# Side-chain changes at the interface of a minibinder with CyaY

The target is the iron donor protein CyaY from Acidobacteriota.

Target sequence: MDEQDFKKRADEALGTLRRLLMSAADDYGFDVDFNSGALGIEFEEPPAKFVISPNTPVRQIWVSAHARSYKLDWDVVENSFVHTESGKTLKDLIEDAIGKQVKEDVNL

Starting minibinder sequence: SKEEYIEKLAEAIMELVDLAEKKGRPFTLSINGEKVEMILVFKEKDGSFEAVIFTEDDKAYVITFPKKDKDKVIELLKELL

Folding the sequences together gives this model.
């Protein structure tokens, strides 16, 4: 996938995820920080921050959560960014990360 | 050397801090074939800065430091690397 196509799909994916997170923030007790192409999810108790950022030179979305990094590739079959090793979509990964933090099932 | 690598990373982080402050948005540096693979820097609400450091072996770390404190950044990087 070329750089322009990646940027478009990454912007769409982050924009969709941001809207889902904003709608769920009060229900699960986190804050959403979005600033020009990077998403932050902040927790106070216990303190934690998850970050979702595009890495354009390698055409991937990179996620930092629970001291781990996840690199997601565009999957034409799933029509979404997918963490190939687990098969999880970006949404699935973030649901799991938040769920581990707040100790409940999360559905965005 | 390891000291030279850490010094170069700290300099890069300080450049990203300057950009993030001046432009009011996060900045990233993508690095191929090194222990640190990507650095994302953004400003926090209290005026401090945060760097998210993606390293090899699927790890990521967050360091927080005050503006213009390169020595603190070097100290934190030495603990990580």
């Amino acid at each position: 996938m070329d750089e322009q196509d990646f940027k478009k799909r990454a912007d769409e994916a982050l924009g969709t995820l941001r809207r889902l997170l904003m709608s769920a923030a009060d229900d699960y007790g986190f804050d959403v920080d979005f600033n020009s192409g990077a998403l932050g999810i902040e927790f106070e108790e216990p303190p934690a921050k998850f970050v979702i950022s595009p890495n354009t030179p390698v055409r991937q979305i990179w996620v930092s959560a629970h001291a781990r990094s996840y690199k997601l590739d565009w999957d034409v079959v799933e029509n979404s960014f997918v963490h190939t090793e687990s098969g999880k979509t970006l949404k699935d990964l973030i649901e799991d990360a938040i769920g581990k933090q707040v100790k409940e099932d999360v559905n965005l | 050397s390891k000291e030279e690598y850490i010094e170069k990373l700290a300099e890069a982080i300080m450049e990203l801090v300057d950009l993030a402050e001046k432009k009011g948005r996060p900045f990233t540096l993508s690095i191929n074939g090194e222990k640190v693979e990507m650095i994302l820097v953004f400003k926090e609400k209290d005026g401090s800065f945060e760097a998210v450091i993606f390293t090899e072996d699927d790890k990521a770390y967050v360091i927080t430091f005050p503006k213009k404190d390169k020595d603190k950044v070097i100290e934190l990087l030495k603990e990580l690397l």

All structures and binding effects described here are computed predictions, and none has been measured.

## The fourth strand and the flanking loop

Round 1 tests A60G. Ala60, on the binder's fourth strand, rests against target Ser64 and Ser69 and pairs its backbone with target Ala67. With A60G, the modelled binder appears to bind about as tightly. Gly60 keeps the pairing and trades the packing for a backbone hydrogen bond to Ser64, perhaps an even exchange. The starting design remains the parent, the best design so far.

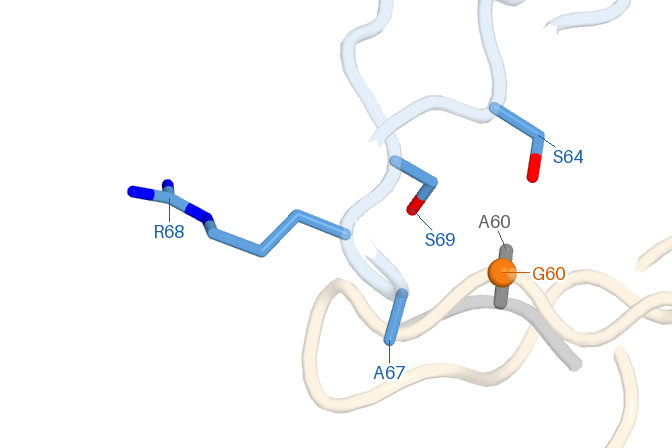
A60G beside target Ser64, Ala67 and Ser69, with the old side chain in gray, the new residue in orange and the target in blue. Each close-up shows one of several predicted models, with close polar atoms joined by dashes; only those that persist from model to model count as bonds in the text.

Round 2 makes R25K in a binder loop, where Arg25 leans on target Ser36. In silico, R25K should leave affinity essentially unaltered. Lys25 still meets Ser36, suggesting that either long, positive side chain serves. The change is not kept.

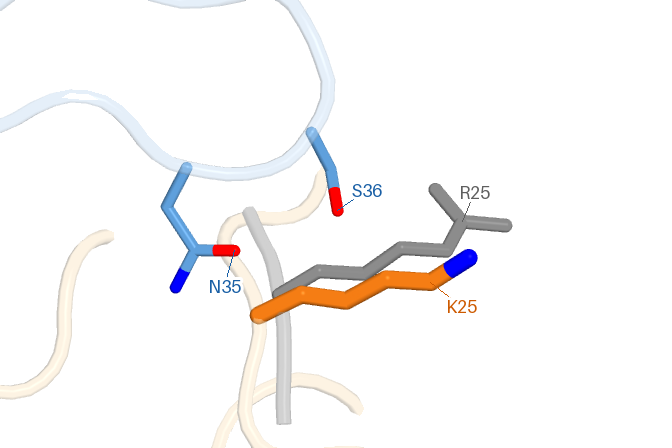
R25K near target Asn35 and Ser36.

## The sheet facing target Trp62 and Val51

Round 3 introduces E37D on the binder's second strand, where Glu37 lies against target Trp62 and forms a salt bridge with target Lys71. E37D makes predicted binding weaker. Asp37 retains these contacts, so they do not explain the decline, although binder Ser30 loses its hydrogen bond to target Asn55. Glu37 stays.

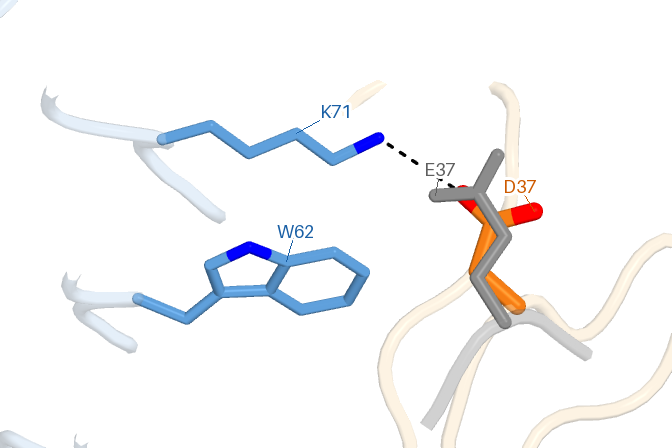
E37D with target Trp62 and Lys71.

Round 4 combines L40I, E44D and F54L. On the second strand, Leu40 grazes target Ala38, Val51 and Ser53, and Glu44 pairs with target Lys49. On the third, Phe54 covers target Trp62, Val63, Ser64 and Ser69. Applied to the parent, the set is predicted to be detrimental to binding, and it is dropped. Ile40 remains peripheral, Asp44 loses the salt bridge, and Leu54 reaches only Trp62 and Ser69. Reduced reach at 44 or 54 may be responsible.

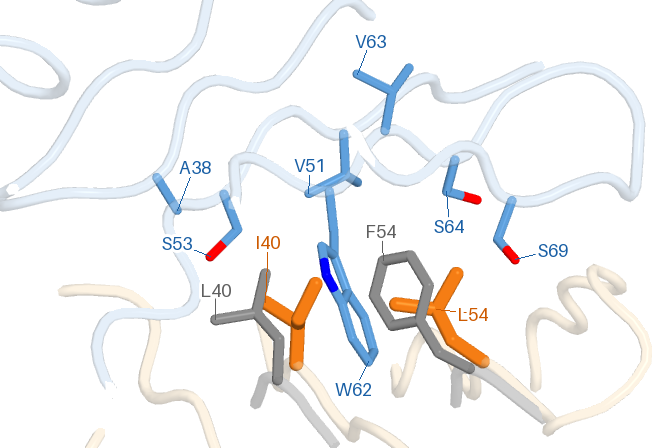
F54L and L40I facing target Val51, Ser53, Trp62, Ser64 and Ser69.

Round 5 pairs M38R with A60G. Met38, on the second strand, contacts target Asn55 and Trp62, while Ala60 sits against target Ser64 and Ser69. With both changes, the binder is predicted to bind far more tightly. Arg38 preserves the packing and adds hydrogen bonds to target Ser53 and the backbone of target Pro54, and Gly60 again bonds to Ser64. Since A60G alone is neutral, the gain probably comes from arginine, whose long stem and hydrogen-donating tip suit this partly polar site. This variant becomes the parent.

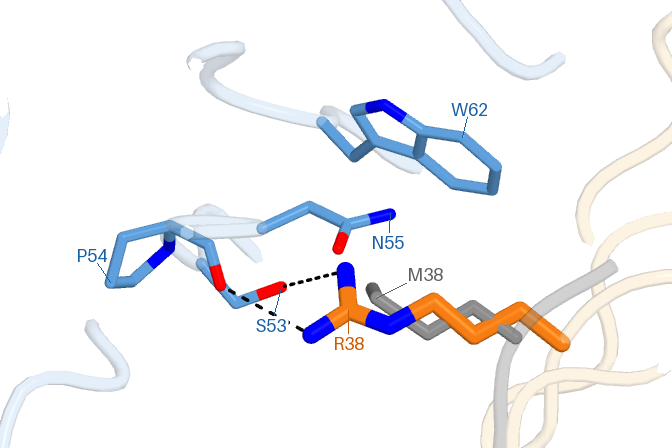
M38R among target Ser53, Pro54, Asn55 and Trp62.

Round 6 applies R38Y, F42V and G60A. Binder Arg38 bonds to target Ser53 and Pro54, second-strand Phe42 touches target Val51, and Gly60 bonds to target Ser64. In silico, these changes should lower affinity sharply. Tyr38 keeps the Pro54 bond but not that to Ser53, Val42 leaves Val51, and Ala60 exchanges its Ser64 bond for packing. Any of these losses could contribute, and the parent stands.

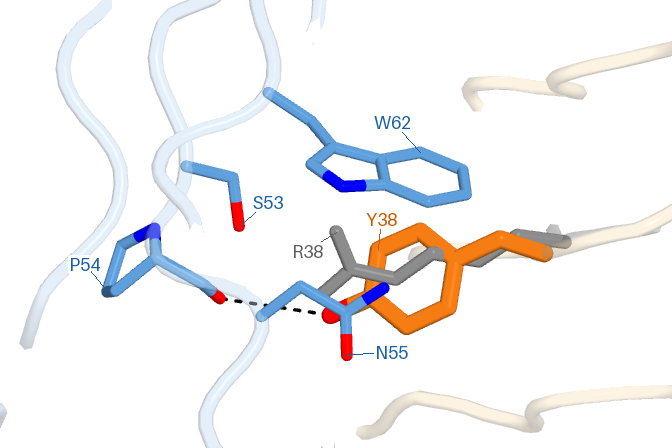
R38Y with target Ser53, Pro54, Asn55 and Trp62.

Round 7 brings together P26L, E50D and F54L. The binder's loop residue Pro26 contacts target Asn35 and Ser36, third-strand Glu50 lies along target Lys49 in a salt bridge, and Phe54 spans target Trp62, Ser64 and Ser69. The combination makes predicted binding much weaker and is discarded. Leu26 meets target Asn35 and Ala38, Asp50 keeps the bridge without the packing, and Leu54 touches only Trp62. Thinner packing along the third strand is a plausible cause.

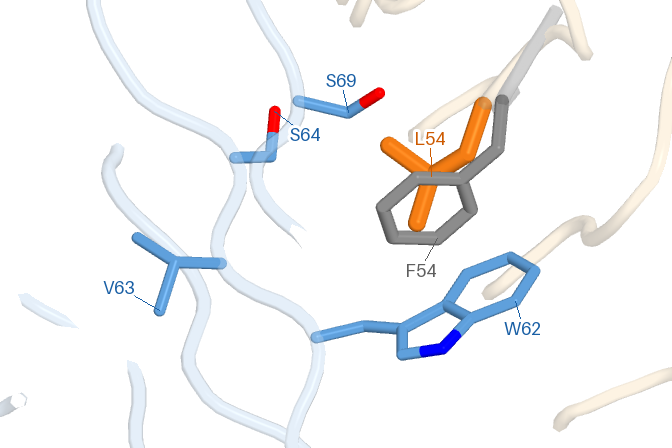
F54L opposite target Trp62, Val63, Ser64 and Ser69.

## Target Asn55 and its surroundings

Round 8 tests S30N on the binder's first strand, where Ser30 has no consistent target contact in the current parent. Applied to this binder, S30N is predicted to be beneficial for binding. Asn30 hydrogen-bonds to target Asn55, probably because its amide reaches farther than the serine hydroxyl. The change is carried forward.

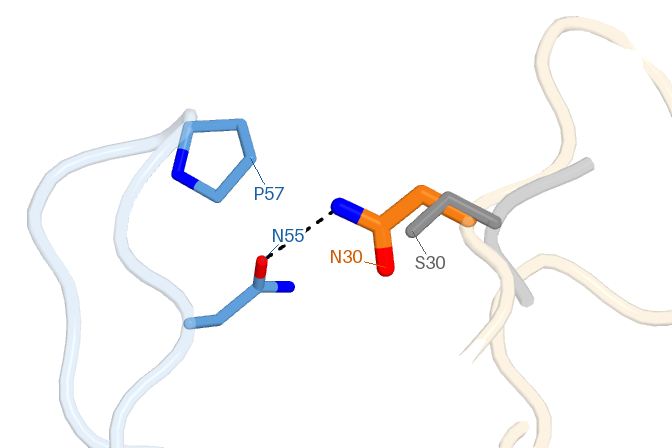
S30N near target Asn55 and Pro57.

Round 9 makes N30L and V52I. Binder Asn30 bonds to target Asn55, and Val52, on the third strand, abuts target Val51. With these changes, the modelled binder appears to bind far less tightly. Leu30 settles against target Pro57 but cannot supply the hydrogen bond, while Ile52 still meets Val51. The missing bond may explain the result, though added bulk at 52 cannot be excluded. Neither change is kept.

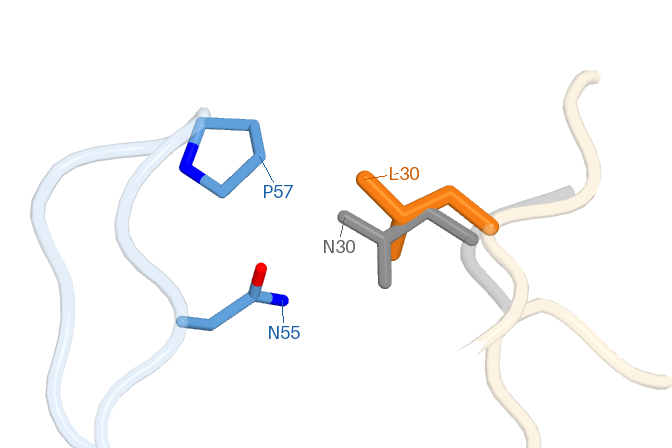
N30L beside target Asn55 and Pro57.

## Target Trp62 and the paired strand edge

Round 10 combines E37I, V52L and D58F. Binder Glu37 engages target Trp62 and Lys71, Val52 touches target Val51, and fourth-strand Asp58 pairs its backbone with target Ser69. In silico, the set should greatly lower affinity, and it is rejected. No reliable bound arrangement emerges, so new contacts cannot be assigned. Isoleucine cannot form the Lys71 salt bridge, which may be part of the cost.

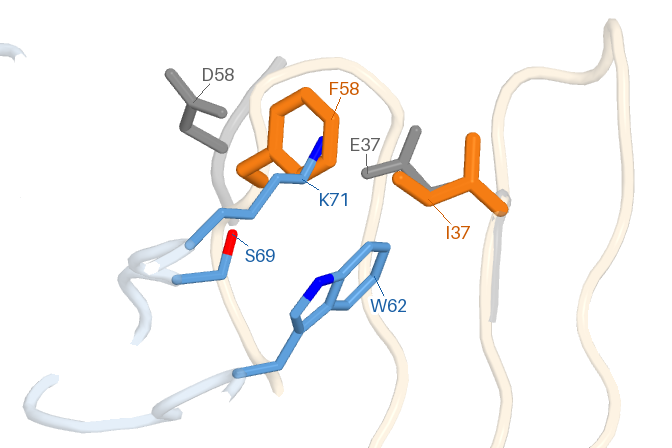
D58F and E37I laid onto the parent's pose, with target Trp62, Ser69 and Lys71.

Round 11 joins R38E to F54L. Both original residues lie against target Trp62, and Arg38 also bonds to target Ser53 and Pro54. The pair makes predicted binding far weaker, leaving the parent in place. The variant's position on the target is uncertain. Glutamate cannot donate arginine's hydrogen bonds and leucine offers less surface than phenylalanine, so both may contribute.

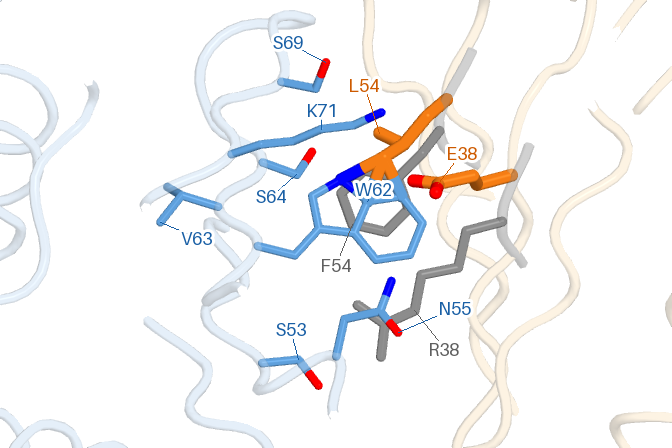
R38E and F54L with target Ser53, Asn55, Trp62 and Ser64.

Round 12 introduces F54Y, D58S and G60W. Binder Phe54 covers target Trp62, Ser64 and Ser69, while the backbones of Asp58 and Gly60 pair with target Ser69 and Ala67, respectively. Applied together, the changes are predicted to be highly detrimental to binding, and none is retained. The complex cannot be modelled with confidence. An indole at 60 might force the paired backbones apart, but its effect is not isolated.

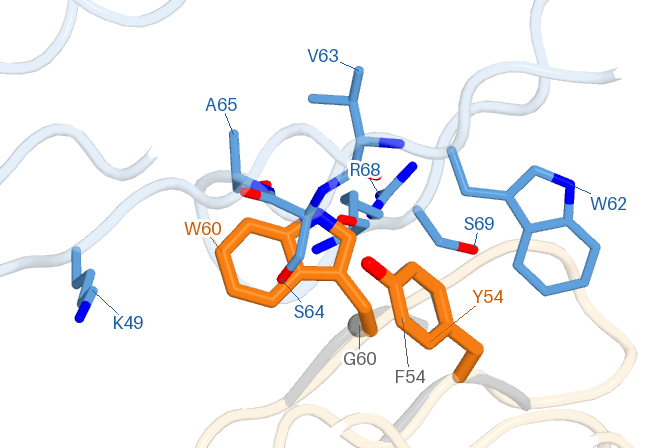
G60W and F54Y superimposed on the parent's pose, near target Trp62, Ser64, Arg68 and Ser69.

Round 13 tests G60E alone, replacing the glycine whose backbone bonds to target Ser64 and Ala67. With G60E, the binder is expected to bind far less tightly, and it has no dependable placement. Since glycine and alanine are both accommodated in the starting design, the site probably lacks room for a long, charged side chain. Gly60 stays.

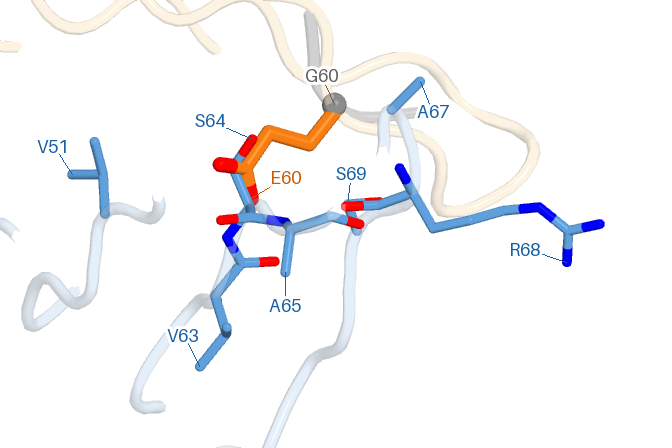
G60E laid onto the parent's pose, among target Val51, Ser64, Ala67 and Ser69.

Round 14 makes Y61S and V62E on the fourth strand, where Tyr61 rests on target Ala67 and Val62 brushes target Lys49 and Ser64. In silico, the pair should lower affinity substantially, and it is set aside. Ser61 scarcely reaches Ala67, Glu62 forms no salt bridge with Lys49, and binder Gly60 loses its bond to Ser64. The original, more hydrophobic side chains may help seat this strand.

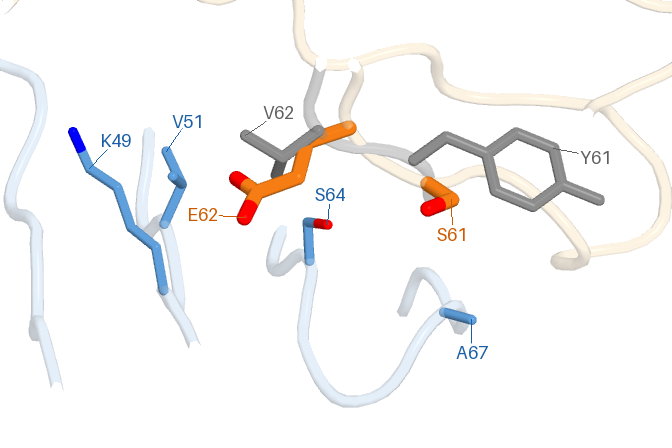
Y61S and V62E facing target Lys49, Val51, Ser64 and Ala67.

## The flank around target Asn35, Glu42 and Val51

Round 15 couples P26V with F54L. Binder Pro26 touches target Asn35, and Phe54 lies over target Trp62, Ser64 and Ser69. These changes make computed binding much weaker, with no trustworthy bound structure, and are not adopted. Every variant containing Leu54 has fared poorly, which suggests that the aromatic ring matters, although F54L is never tested alone.

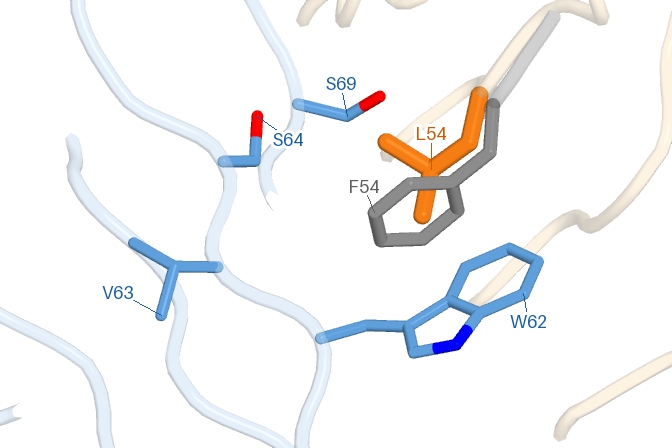
F54L beside target Trp62, Val63, Ser64 and Ser69.

Round 16 applies R25K, F42M and P66K. In this parent, Arg25 skims target Asn35 and Ser36, Phe42 leans on target Lys49, and the loop residue Pro66 has no lasting target contact. Applied to this binder, the set is predicted to be beneficial for binding. Met42 lies against target Val51, while Lys25 stays marginal and Lys66 finds no steady partner. Flexible methionine may fit the hydrophobic valine better, but the credit cannot be apportioned. All three changes enter the parent.

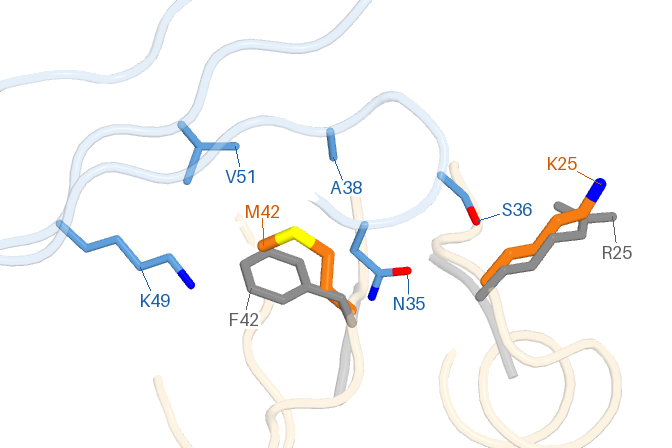
F42M and R25K with target Asn35, Ser36, Lys49 and Val51.

Round 17 combines T28S, E44K and K59E. First-strand Thr28 makes no persistent target contact. Glu44 bridges to target Lys49 but lies near the like charges of target Asp33 and Glu42, and fourth-strand Lys59 bonds through its backbone to target Ser69. With these changes, the modelled binder appears to bind more tightly, and it becomes the parent.

Lys44 now forms a salt bridge with target Glu42, Glu59 keeps the backbone bond, and Ser28 remains unengaged. In addition, the backbone of binder Lys43 bonds to target Asn35, and binder Val62 meets target Lys49. Turning repulsion into attraction at 44 is a plausible explanation, though no variant isolates it.

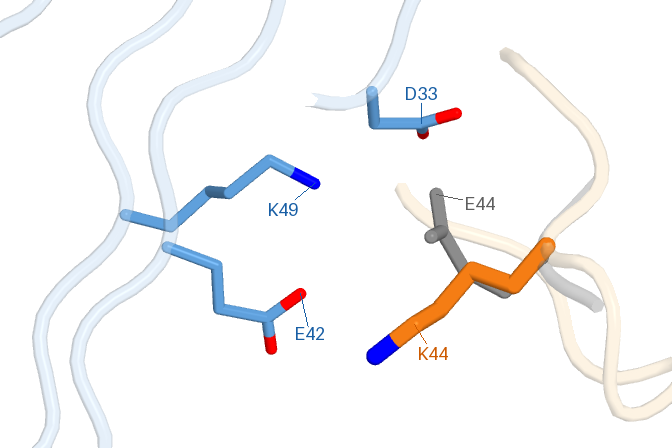
E44K among target Asp33, Glu42 and Lys49.

Round 18 introduces N30L, V52H and Y61G. Binder Asn30 bonds to target Asn55, Val52 abuts target Val51, and Tyr61 rests on target Ala67. In silico, the set should lower affinity severely, and the parent is retained. No credible complex is obtained. Losing an amide, placing a polar ring against valine and removing the tyrosine side chain could each be costly.

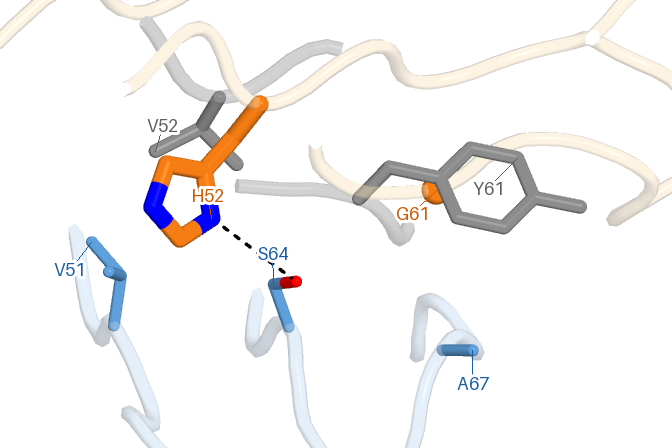
V52H and Y61G laid onto the parent's pose, with target Val51, Ser64 and Ala67.

## The interface as a whole

The best design is that of round 17, which carries R25K, T28S, S30N, M38R, F42M, E44K, K59E, A60G and P66K. It is predicted to bind far better than the starting design, and its interface is modelled with confidence.

Final sequence: SKEEYIEKLAEAIMELVDLAEKKGKPFSLNINGEKVERILVMKKKDGSFEAVIFTEDDEGYVITFKKKDKDKVIELLKELL

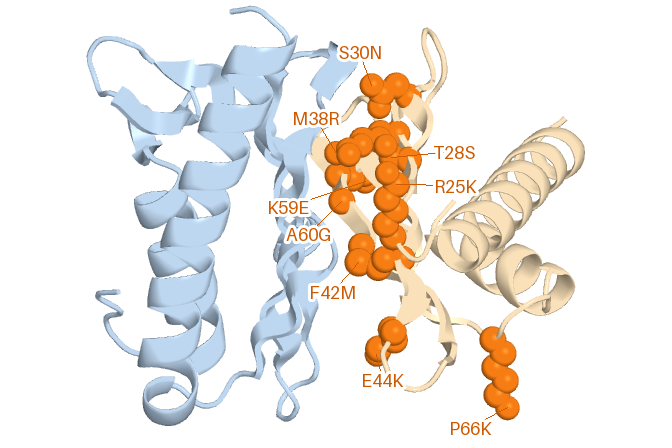
The final complex, with the target in pale blue, the binder in pale orange and side chains that differ from the start as orange spheres.

The predictions favor a binder that pairs its fourth strand with the backbone of target Ala67 and Ser69 and gathers Glu37, Arg38 and Phe54 around target Trp62. The clearest support is for polar side chains with sufficient reach: arginine at 38 for target Ser53 and Pro54, asparagine at 30 for target Asn55, and glutamate rather than aspartate at 37, beside target Lys71. Binder position 60 is best kept very small.

On the less direct evidence of combined changes, the predictions also favor aromatic residues at binder positions 54 and 61, methionine at 42 and valine at 52 against target Val51, and valine at 62. Charges are best matched locally, with binder Lys44 facing target Glu42 and binder Glu50 facing target Lys49. The models disfavor large or charged residues at 60 and, always in the company of other changes, leucine at 30 or 54 and tyrosine or glutamate at 38.